Reading a nanobody interface on a NadR-like protein, one substitution at a time

The target is a NadR-like protein from Desulfovibrionaceae, and the binder is a nanobody; residues are numbered sequentially along each chain.

Target sequence: MPTRIVILGSESTGKTTLAIKLAEYFKVDFAKEYLREYFEMKNGILTIDDAIPIAMGQLENERLLEKKGYAPLICDTDIISSIVYSKYYFGKCPAWIEDQFSKRSRTHYLLCDIDVPWVADGQRDKPEKREHMQNLFLNELRARNMSFDIISGDIETRLEKSVSIISDL

Starting binder sequence: QVQLVESGGGLVQAGGSLRLSCAASGSTDSILNMGWYRQAPGKERELVAAILLSDGLPYYADSVKGRFTISRDNAKNTVYLQMNSLKPEDTAVYYCAALRRRSGPYYWGQGTQVTVSS

Predicted starting complex, target first:
């Protein structure tokens, strides 16, 4: 099983841009964040009952890429986001999601820093919430002793650092 | 588009068993996973069980764990829900659901009635 490279971060941190660039560099595809697709489908109205379908969608995106034999396996987030967001919005996380998280294959996280300019695009959350959510991601990674690096700088700097990190894994 | 056709519902006494089937047809490459929801009278629709089509990883709601088993036959684009040790509180309309790969709503079946008499 190839090491899963998971790009993590709050909204507007350049997470998806880095995922695209890494996929281009390694000539693979990447597992897209399923929460975004589900959120649009539900018109932005989510409850705790949505956590399972979202987590299953994210897992299936990863599994489809695994079956294609891509290496490295590049993911635009994974179910750690389900854990963080479920705790934040609903005060709890379904036990099934915790169980699936504990059974993950070898993973390294690239946590995108908040040094990318926040883009005010209408109804998005304020910059203070971005920093708060970022701290929740960082705290979760540390609490679970996950392997990670913080990725800062412009997109070319982020790409170069990320490629170097992935190459040393 | 995708069409979902449920079968296997009916009337059964408590303690009995039923097997639901859901066959998917059409653009089935747009389906990410499949599962079963149910809705009892006066209650909200709830997720009962779901299965990843890629590797068969299942999810079960606590209320059915140990009694229901979800399985798949990818060659037939079909999922099954084996319902054992049925209880009156399992009485509901059971809906097959397919989670879309891209944004948009679930694909839904028309539903099949399951009635468990005491």
């Amino acid at each position: 099983m190839p090491t899963r490279i998971v790009i993590l971060g709050s909204e507007s941190t350049g997470k998806t841009t880095l995922a695209i660039k890494l996929a281009e560099y390694f000539k693979v595809d990447f597992a897209k964040e399923y929460l975004r697709e589900y959120f649009e489908m539900k018109n932005g109205i989510l409850t705790i009952d949505d956590a399972i379908p979202i987590a299953m969608g994210q897992l299936e995106n990863e599994r489809l890429l695994e079956k294609k034999g891509y290496a490295p396996l590049i993911c635009d987030t994974d179910i750690i986001s389900s854990i963080v967001y479920s705790k934040y919005y609903f005060g709890k996380c379904p036990a099934w999601i915790e169980d699936q998280f504990s059974k993950r294959s070898r993973t390294h996280y690239l946590l995108c820093d908040i040094d990318v300019p926040w883009v005010a695009d209408g109804q998005r959350d304020k910059p203070e919430k971005r920093e708060h959510m970022q701290n929740l991601f960082l705290n979760e990674l540390r609490a679970r002793n996950m392997s990670f690096d913080i990725i800062s700088g412009d997109i070319e700097t982020r790409l170069e650092k990320s490629v170097s990190i992935i190459s040393d894994l | 588009q995708v069409q979902l056709v449920e079968s296997g519902g009916g009337l059964v006494q408590a303690g009995g068993s039923l097997r639901l089937s859901c066959a998917a047809s059409g653009s089935t490459d747009s389906i990410l996973n499949m599962g079963w929801y149910r809705q009892a009278p006066g209650k909200e629709r709830e997720l009962v069980a779901a299965i990843l089509l890629s590797d068969g990883l299942p999810y079960y709601a606590d209320s059915v764990k140990g009694r229901f088993t979800i399985s798949r036959d990818n060659a037939k684009n079909t999922v099954y829900l084996q319902m054992n040790s049925l209880k009156p509180e399992d009485t509901a309309v059971y809906y097959c659901a397919a989670l879309r790969r891209r944004s948009g709503p679930y694909y839904w079946g028309q539903g099949t009635q399951v009635t468990v008499s005491s």

The structures and outcomes below were all computed by a structural model and never measured, so treat each effect as likely but unverified.

The first candidate carried G104K + Y106W, both in CDR3 of the binder. In the starting design, G104 only grazed the target's M41, while Y106 lay against the target's Y38. The pair was predicted to be helpful and became the new baseline. W106 now covered Y38, D50 and P53 of the target, whereas K104 found no lasting partner. Elsewhere, the binder's N33 gained a hydrogen bond to the backbone of P53, and its Y37 gained one to D50. The larger aromatic surface of W106 probably contributed, but the two substitutions were not tested apart.

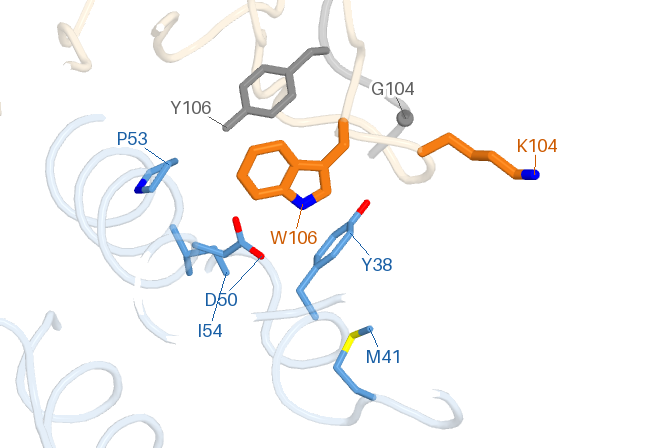
Close-up of Y106W and G104K, with the old side chains in gray, the new ones in orange and the target's Y38, M41, D50, P53 and I54 in blue. Here and below, any dashes link polar atoms that lie close in one sampled model; a bond that most other predictions lack is treated as absent in the text.

The next candidate was L52W + S54Y, in CDR2. In the baseline, L52 sat against the target's M56, E60 and R63. S54 made a hydrogen bond to E60 with its side chain and another to K67 with its backbone. The double change was predicted to be strongly harmful, and the baseline stood. The model could not place either new side chain reliably, so there were no new contacts to interpret. Both replacements are much bulkier than the originals, and crowding is a reasonable inference, though the share of each is unknown.

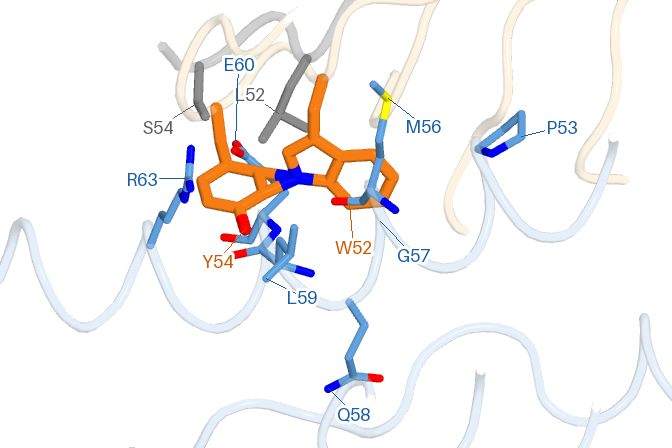
Close-up of L52W and S54Y, laid onto the earlier design's pose, near the target's P53, M56, G57, Q58, L59, E60 and R63.

L32K + I51L came next. L32, in CDR1, rested on the target's Y34, G57 and E60; I51, in CDR2, touched M56 only lightly. Predicted affinity fell sharply, and the baseline was kept. K32 still covered the same three residues and even added a hydrogen bond to N61, while L51 met M56 much as I51 had. The binder's W106 lost its contact with Y38. One inference is that placing a charged lysine where a greasy leucine had been cost more than the new hydrogen bond returned, but I51L may have played a part.

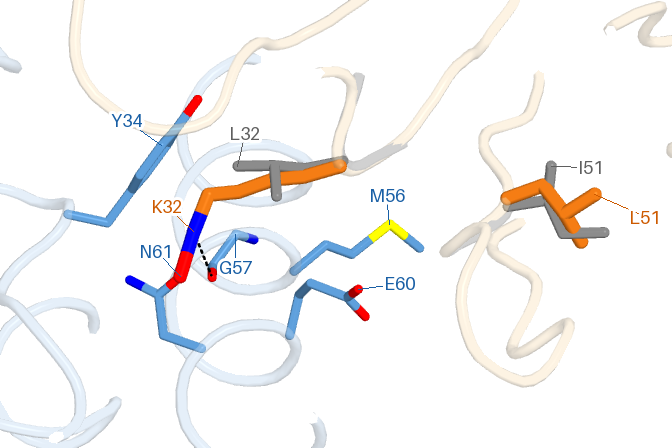
Close-up of L32K and I51L, with the target's Y34, M56, G57, E60 and N61.

A single substitution followed, R101L in CDR3. The baseline's R101 had only slight contact with the target's Y34, E60, N61 and L64. The candidate was inferior by a large margin and was not carried forward. L101 kept a light touch on Y34 and N61. Farther away, the binder's N33 no longer lay against M56, Y37 lost its hydrogen bond to D50, and the backbone of L47 lost its hydrogen bond to D49. Those losses accompany the drop, but the contacts at position 101 itself do not explain its size.

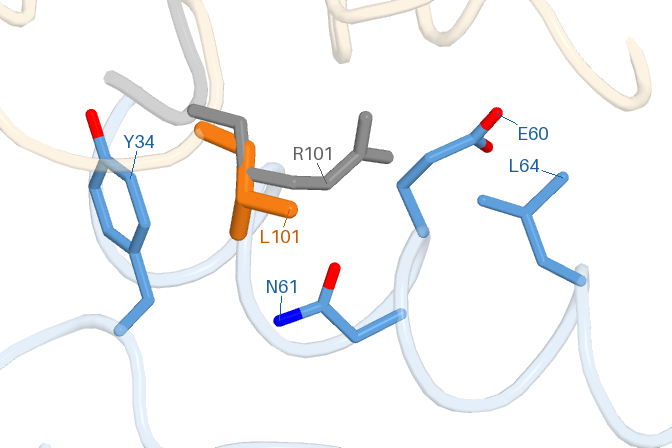
Close-up of R101L, with the target's Y34, E60, N61 and L64.

I51L + L99W was then tried on the same baseline. I51 again had its faint contact with the target's M56, and L99, in CDR3, nestled against Y34, P53 and I54. This candidate was far inferior by the score, leaving the baseline unchanged. W99 covered Y38 and P53 but no longer Y34 or I54. Hydrogen bonds from the binder's N33, Y37 and L47 to the target also disappeared. Tryptophan may simply be too large for the space that leucine filled, although I51L was present as well.

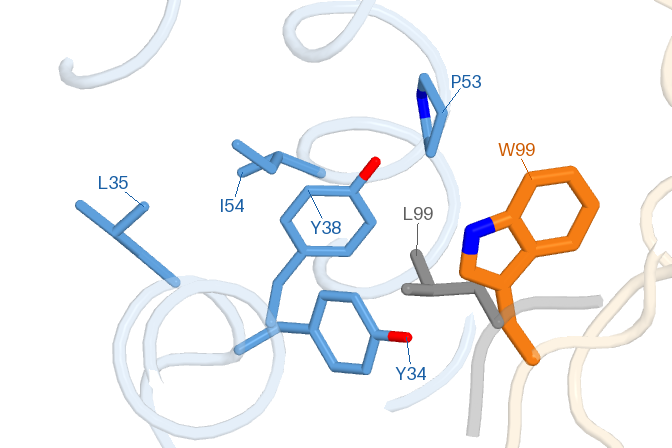
Close-up of L99W, with the target's Y34, L35, Y38, P53 and I54.

The following candidate combined Y59D, in CDR2, with S103R, in CDR3. Y59 lay across the target's I52 and W96, and S103 came just within reach of E37. The combination was predicted to be severely harmful, so the baseline remained. Neither D59 nor R103 settled into a dependable position. Losing the aromatic ring beside W96 is a likely reason, but this pair alone cannot separate the two substitutions.

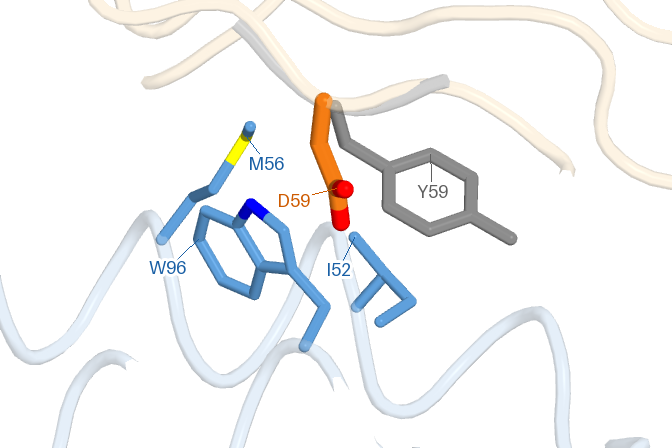
Close-up of Y59D, laid onto the earlier design's pose, near the target's I52, M56 and W96.

I51T + W106N returned to position 106. In the baseline, W106 covered the target's Y38, D50 and P53, and I51 had its usual light contact with M56. Predicted affinity fell plainly, though less steeply than for the previous candidate, and the baseline was retained. N106 only skimmed M41, while T51 still touched M56. The binder's Y37 and L47 also lost hydrogen bonds to D50 and D49, respectively. A small polar asparagine cannot replace the broad surface of tryptophan, which probably explains part of the fall; the contribution of I51T was not isolated.

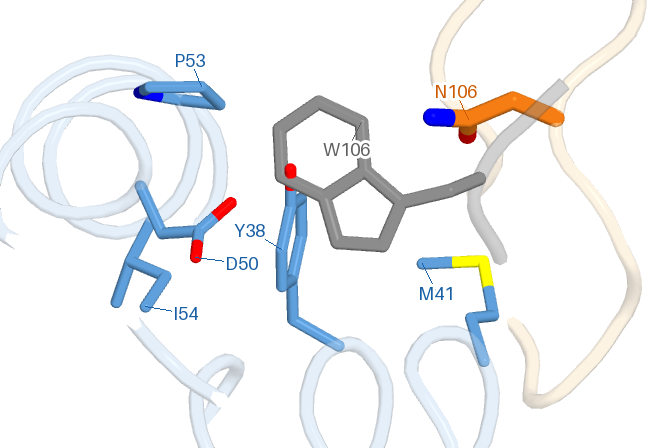
Close-up of W106N, with the target's Y38, M41, D50, P53 and I54.

Y59L tested position 59 alone. The tyrosine being replaced contacted the target's I52 and W96. The single substitution was predicted to be greatly harmful, and the baseline held. The model gave no trustworthy placement for L59. Leucine is hydrophobic but not aromatic, so the result suggests that greasiness alone does not serve here and that the ring matters.

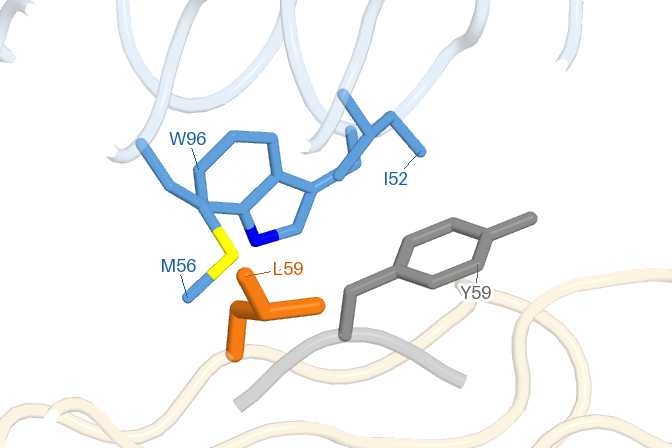
Close-up of Y59L, with the target's I52, M56 and W96.

Y59R + R101K came next, exchanging the same tyrosine and a CDR3 arginine that lightly touched the target's Y34, E60, N61 and L64. By the score, the candidate was much inferior, and the baseline did not move. The positions of both R59 and K101 were uncertain. Arginine is long but carries a charge in place of an aromatic ring, which may be why it failed to replace Y59; how much R101K mattered cannot be told.

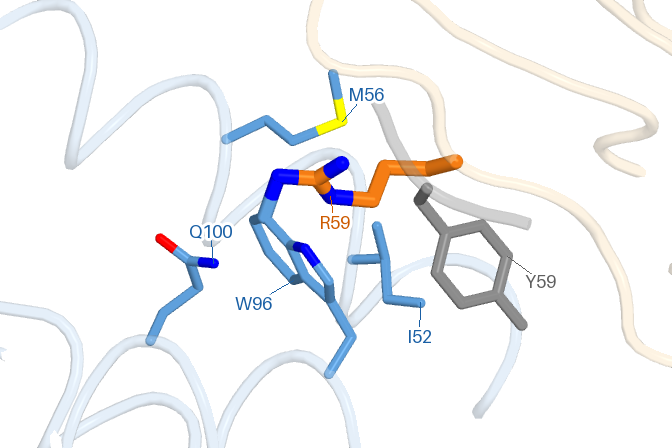
Close-up of Y59R, with the target's I52, M56, W96 and Q100.

The next pair was I51L + R101H. I51 met the target's M56 weakly, and R101 made the same light contacts as before. Predicted affinity dropped steeply, and the baseline was kept. H101 had slight contact with E37 and N61, and the binder's Y59 gained contact with M56. Against this, N33, Y37 and L47 lost their hydrogen bonds to P53, D50 and D49. The losses fit the direction of the result, but they do not show which substitution caused it.

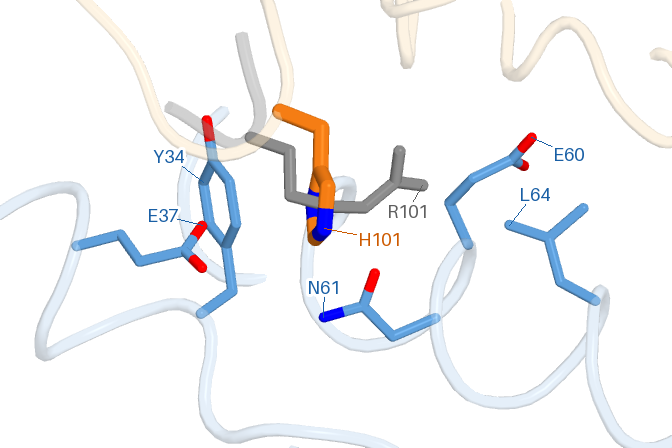
Close-up of R101H, with the target's Y34, E37, E60, N61 and L64.

N33L changed a CDR1 residue whose side chain hydrogen-bonded to the backbone of the target's P53 and also lay against P53 and M56. The candidate was superior by the score and became the new baseline. L33 gave up the hydrogen bond but kept its contact with M56, and the binder's L99 gained contact with Y38. Y37 lost its hydrogen bond to D50. A plausible reading is that a hydrophobic side chain suits the neighborhood of M56 well enough to outweigh the lost polar contacts.

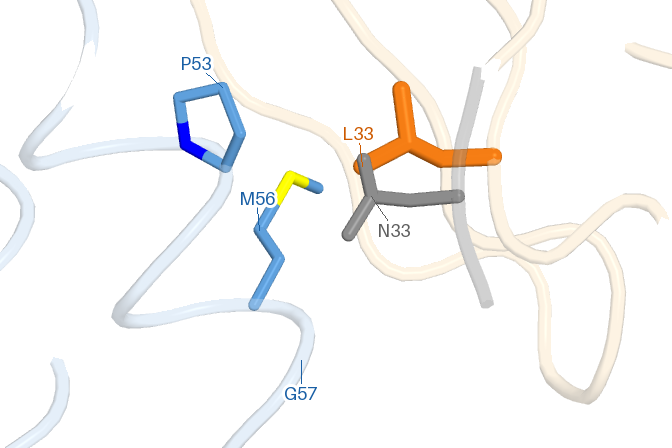
Close-up of N33L, with the target's P53, M56 and G57.

On this new baseline, L99T was tried by itself. L99 now rested on the target's Y34 and Y38. The substitution was predicted to be harmful, by a plain rather than a large margin, so N33L remained the latest change carried forward. T99 made a hydrogen bond to Y34, and the binder's R101 gained a salt bridge with E60 while losing a hydrogen bond to N61. Threonine is smaller and more polar than leucine, so weaker hydrophobic contact with the two tyrosines is a likely cause.

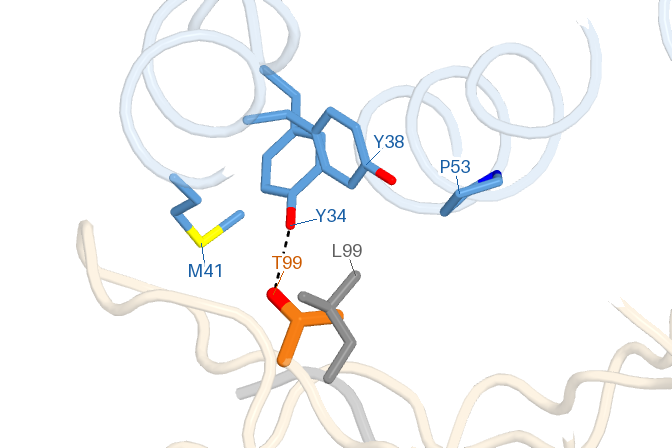
Close-up of L99T, with the target's Y34, Y38, M41 and P53.

A50W + Y59L paired two CDR2 positions. A50 sat on the target's M56, and Y59 contacted I52, M56 and W96. The candidate was far inferior by the score, and the baseline stayed in place. Neither W50 nor L59 could be positioned with assurance. Because Y59L had been strongly harmful alone on the earlier baseline, it may account for much of this fall, leaving little to be learned about A50W.

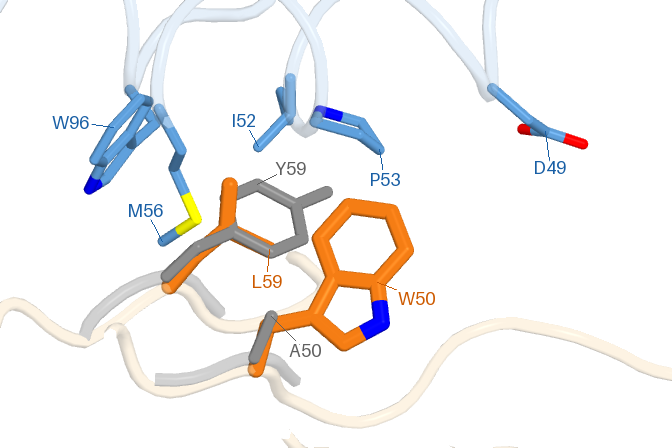
Close-up of Y59L and A50W, with the target's D49, I52, P53, M56 and W96.

L52A + P105T followed. L52 lay against the target's M56, while P105, in CDR3, covered M41. Predicted affinity fell plainly, and the baseline was unchanged. A52 made only slight contact with M56 and E60, and T105 just reached Y38. The binder's W106 lost its contact with Y38, and D55 came close to the like-charged E60. Alanine offers less hydrophobic surface than leucine, a probable part of the loss, though P105T was not separated from it.

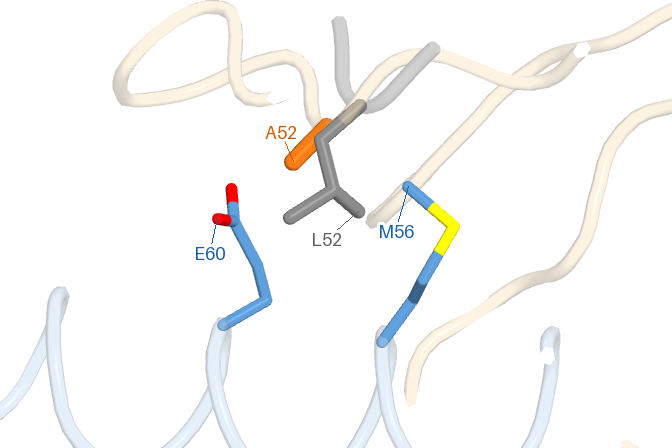
Close-up of L52A, with the target's M56 and E60.

R101L + P105Q brought leucine back to position 101, now alongside L33 and with a changed neighbor. In this baseline, R101 formed a salt bridge with the target's E37 and a hydrogen bond to N61, while P105 rested on M41. The candidate was superior by the score and became the baseline. L101 lay against Y34 and E60, and its backbone hydrogen-bonded to Y34; Q105 had no lasting contact. The binder's L32 gained contact with M56, S54 a hydrogen bond to R63, and K104 contact with Y34. These gains may have offset the lost polar contacts of R101. Why R101L fared so differently here is unresolved: both P105Q and the N33L background had changed.

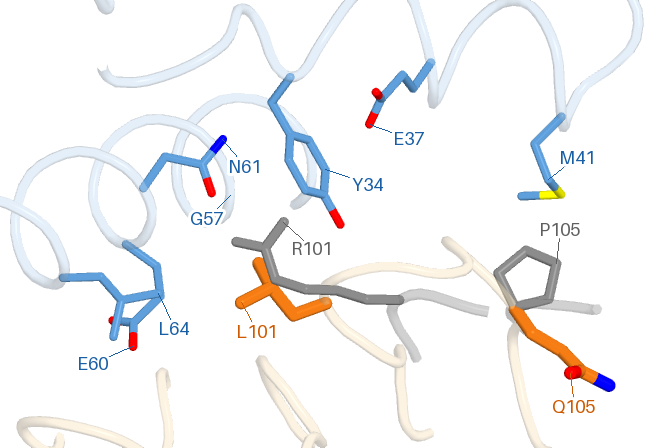
Close-up of R101L and P105Q, with the target's Y34, E37, M41, G57, E60, N61 and L64.

The last candidate was S103T, in CDR3, where S103 had only a passing contact with the target's M41. The substitution was predicted to be harmless, with a score about equal to the baseline's, and it was not carried forward. T103 touched M41 just as lightly. Such a small change at a position with so little contact would be expected to matter little.

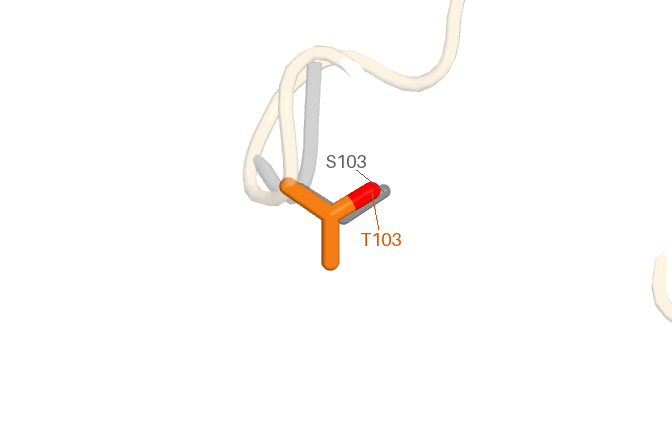
Close-up of S103T, where no target residue is close enough to be drawn.

The best design overall was therefore the one carrying G104K, Y106W, N33L, R101L and P105Q. It was predicted to be far superior to the starting design, and its modelled interface was confident.

Final binder sequence: QVQLVESGGGLVQAGGSLRLSCAASGSTDSILLMGWYRQAPGKERELVAAILLSDGLPYYADSVKGRFTISRDNAKNTVYLQMNSLKPEDTAVYYCAALRLRSKQWYWGQGTQVTVSS

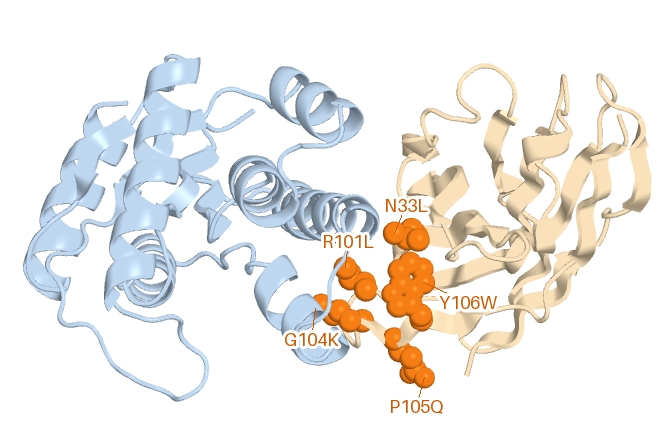
The whole final complex, with the target in pale blue, the binder in pale orange and the side chains that differ from the start as orange spheres.

For this target, the predictions favor a hydrophobic surface around M56, supplied by the binder's L32, L33, A50 and L52. Leucine at 33 has the clearest support, having been tested alone. At 52, both a larger and a smaller residue accompanied losses, and at 32 so did lysine, but always with a second substitution present. Position 59 favors tyrosine against I52 and W96: leucine failed alone, and aspartate and arginine failed in pairs. Position 106 favors a broad aromatic residue near Y38 and P53, with tryptophan the best seen, again only in combinations. Leucine suits position 99 beside Y38; threonine was worse alone, and tryptophan was worse alongside I51L.

Charge appears useful at the rim. In the final model, K104 formed a salt bridge with the target's E37, and S54 hydrogen-bonded to E60 and R63. Leucine at 101 is favored only in the final context, since it was strongly harmful in an earlier one. The predictions advise against removing the ring at 59, shrinking or overfilling the leucine positions at 52 and 99, or assuming that one new hydrogen bond will repay a poorly suited side chain. Position 103 tolerated threonine, but the value of changes at 50 and 51 remains open, because neither was tested alone.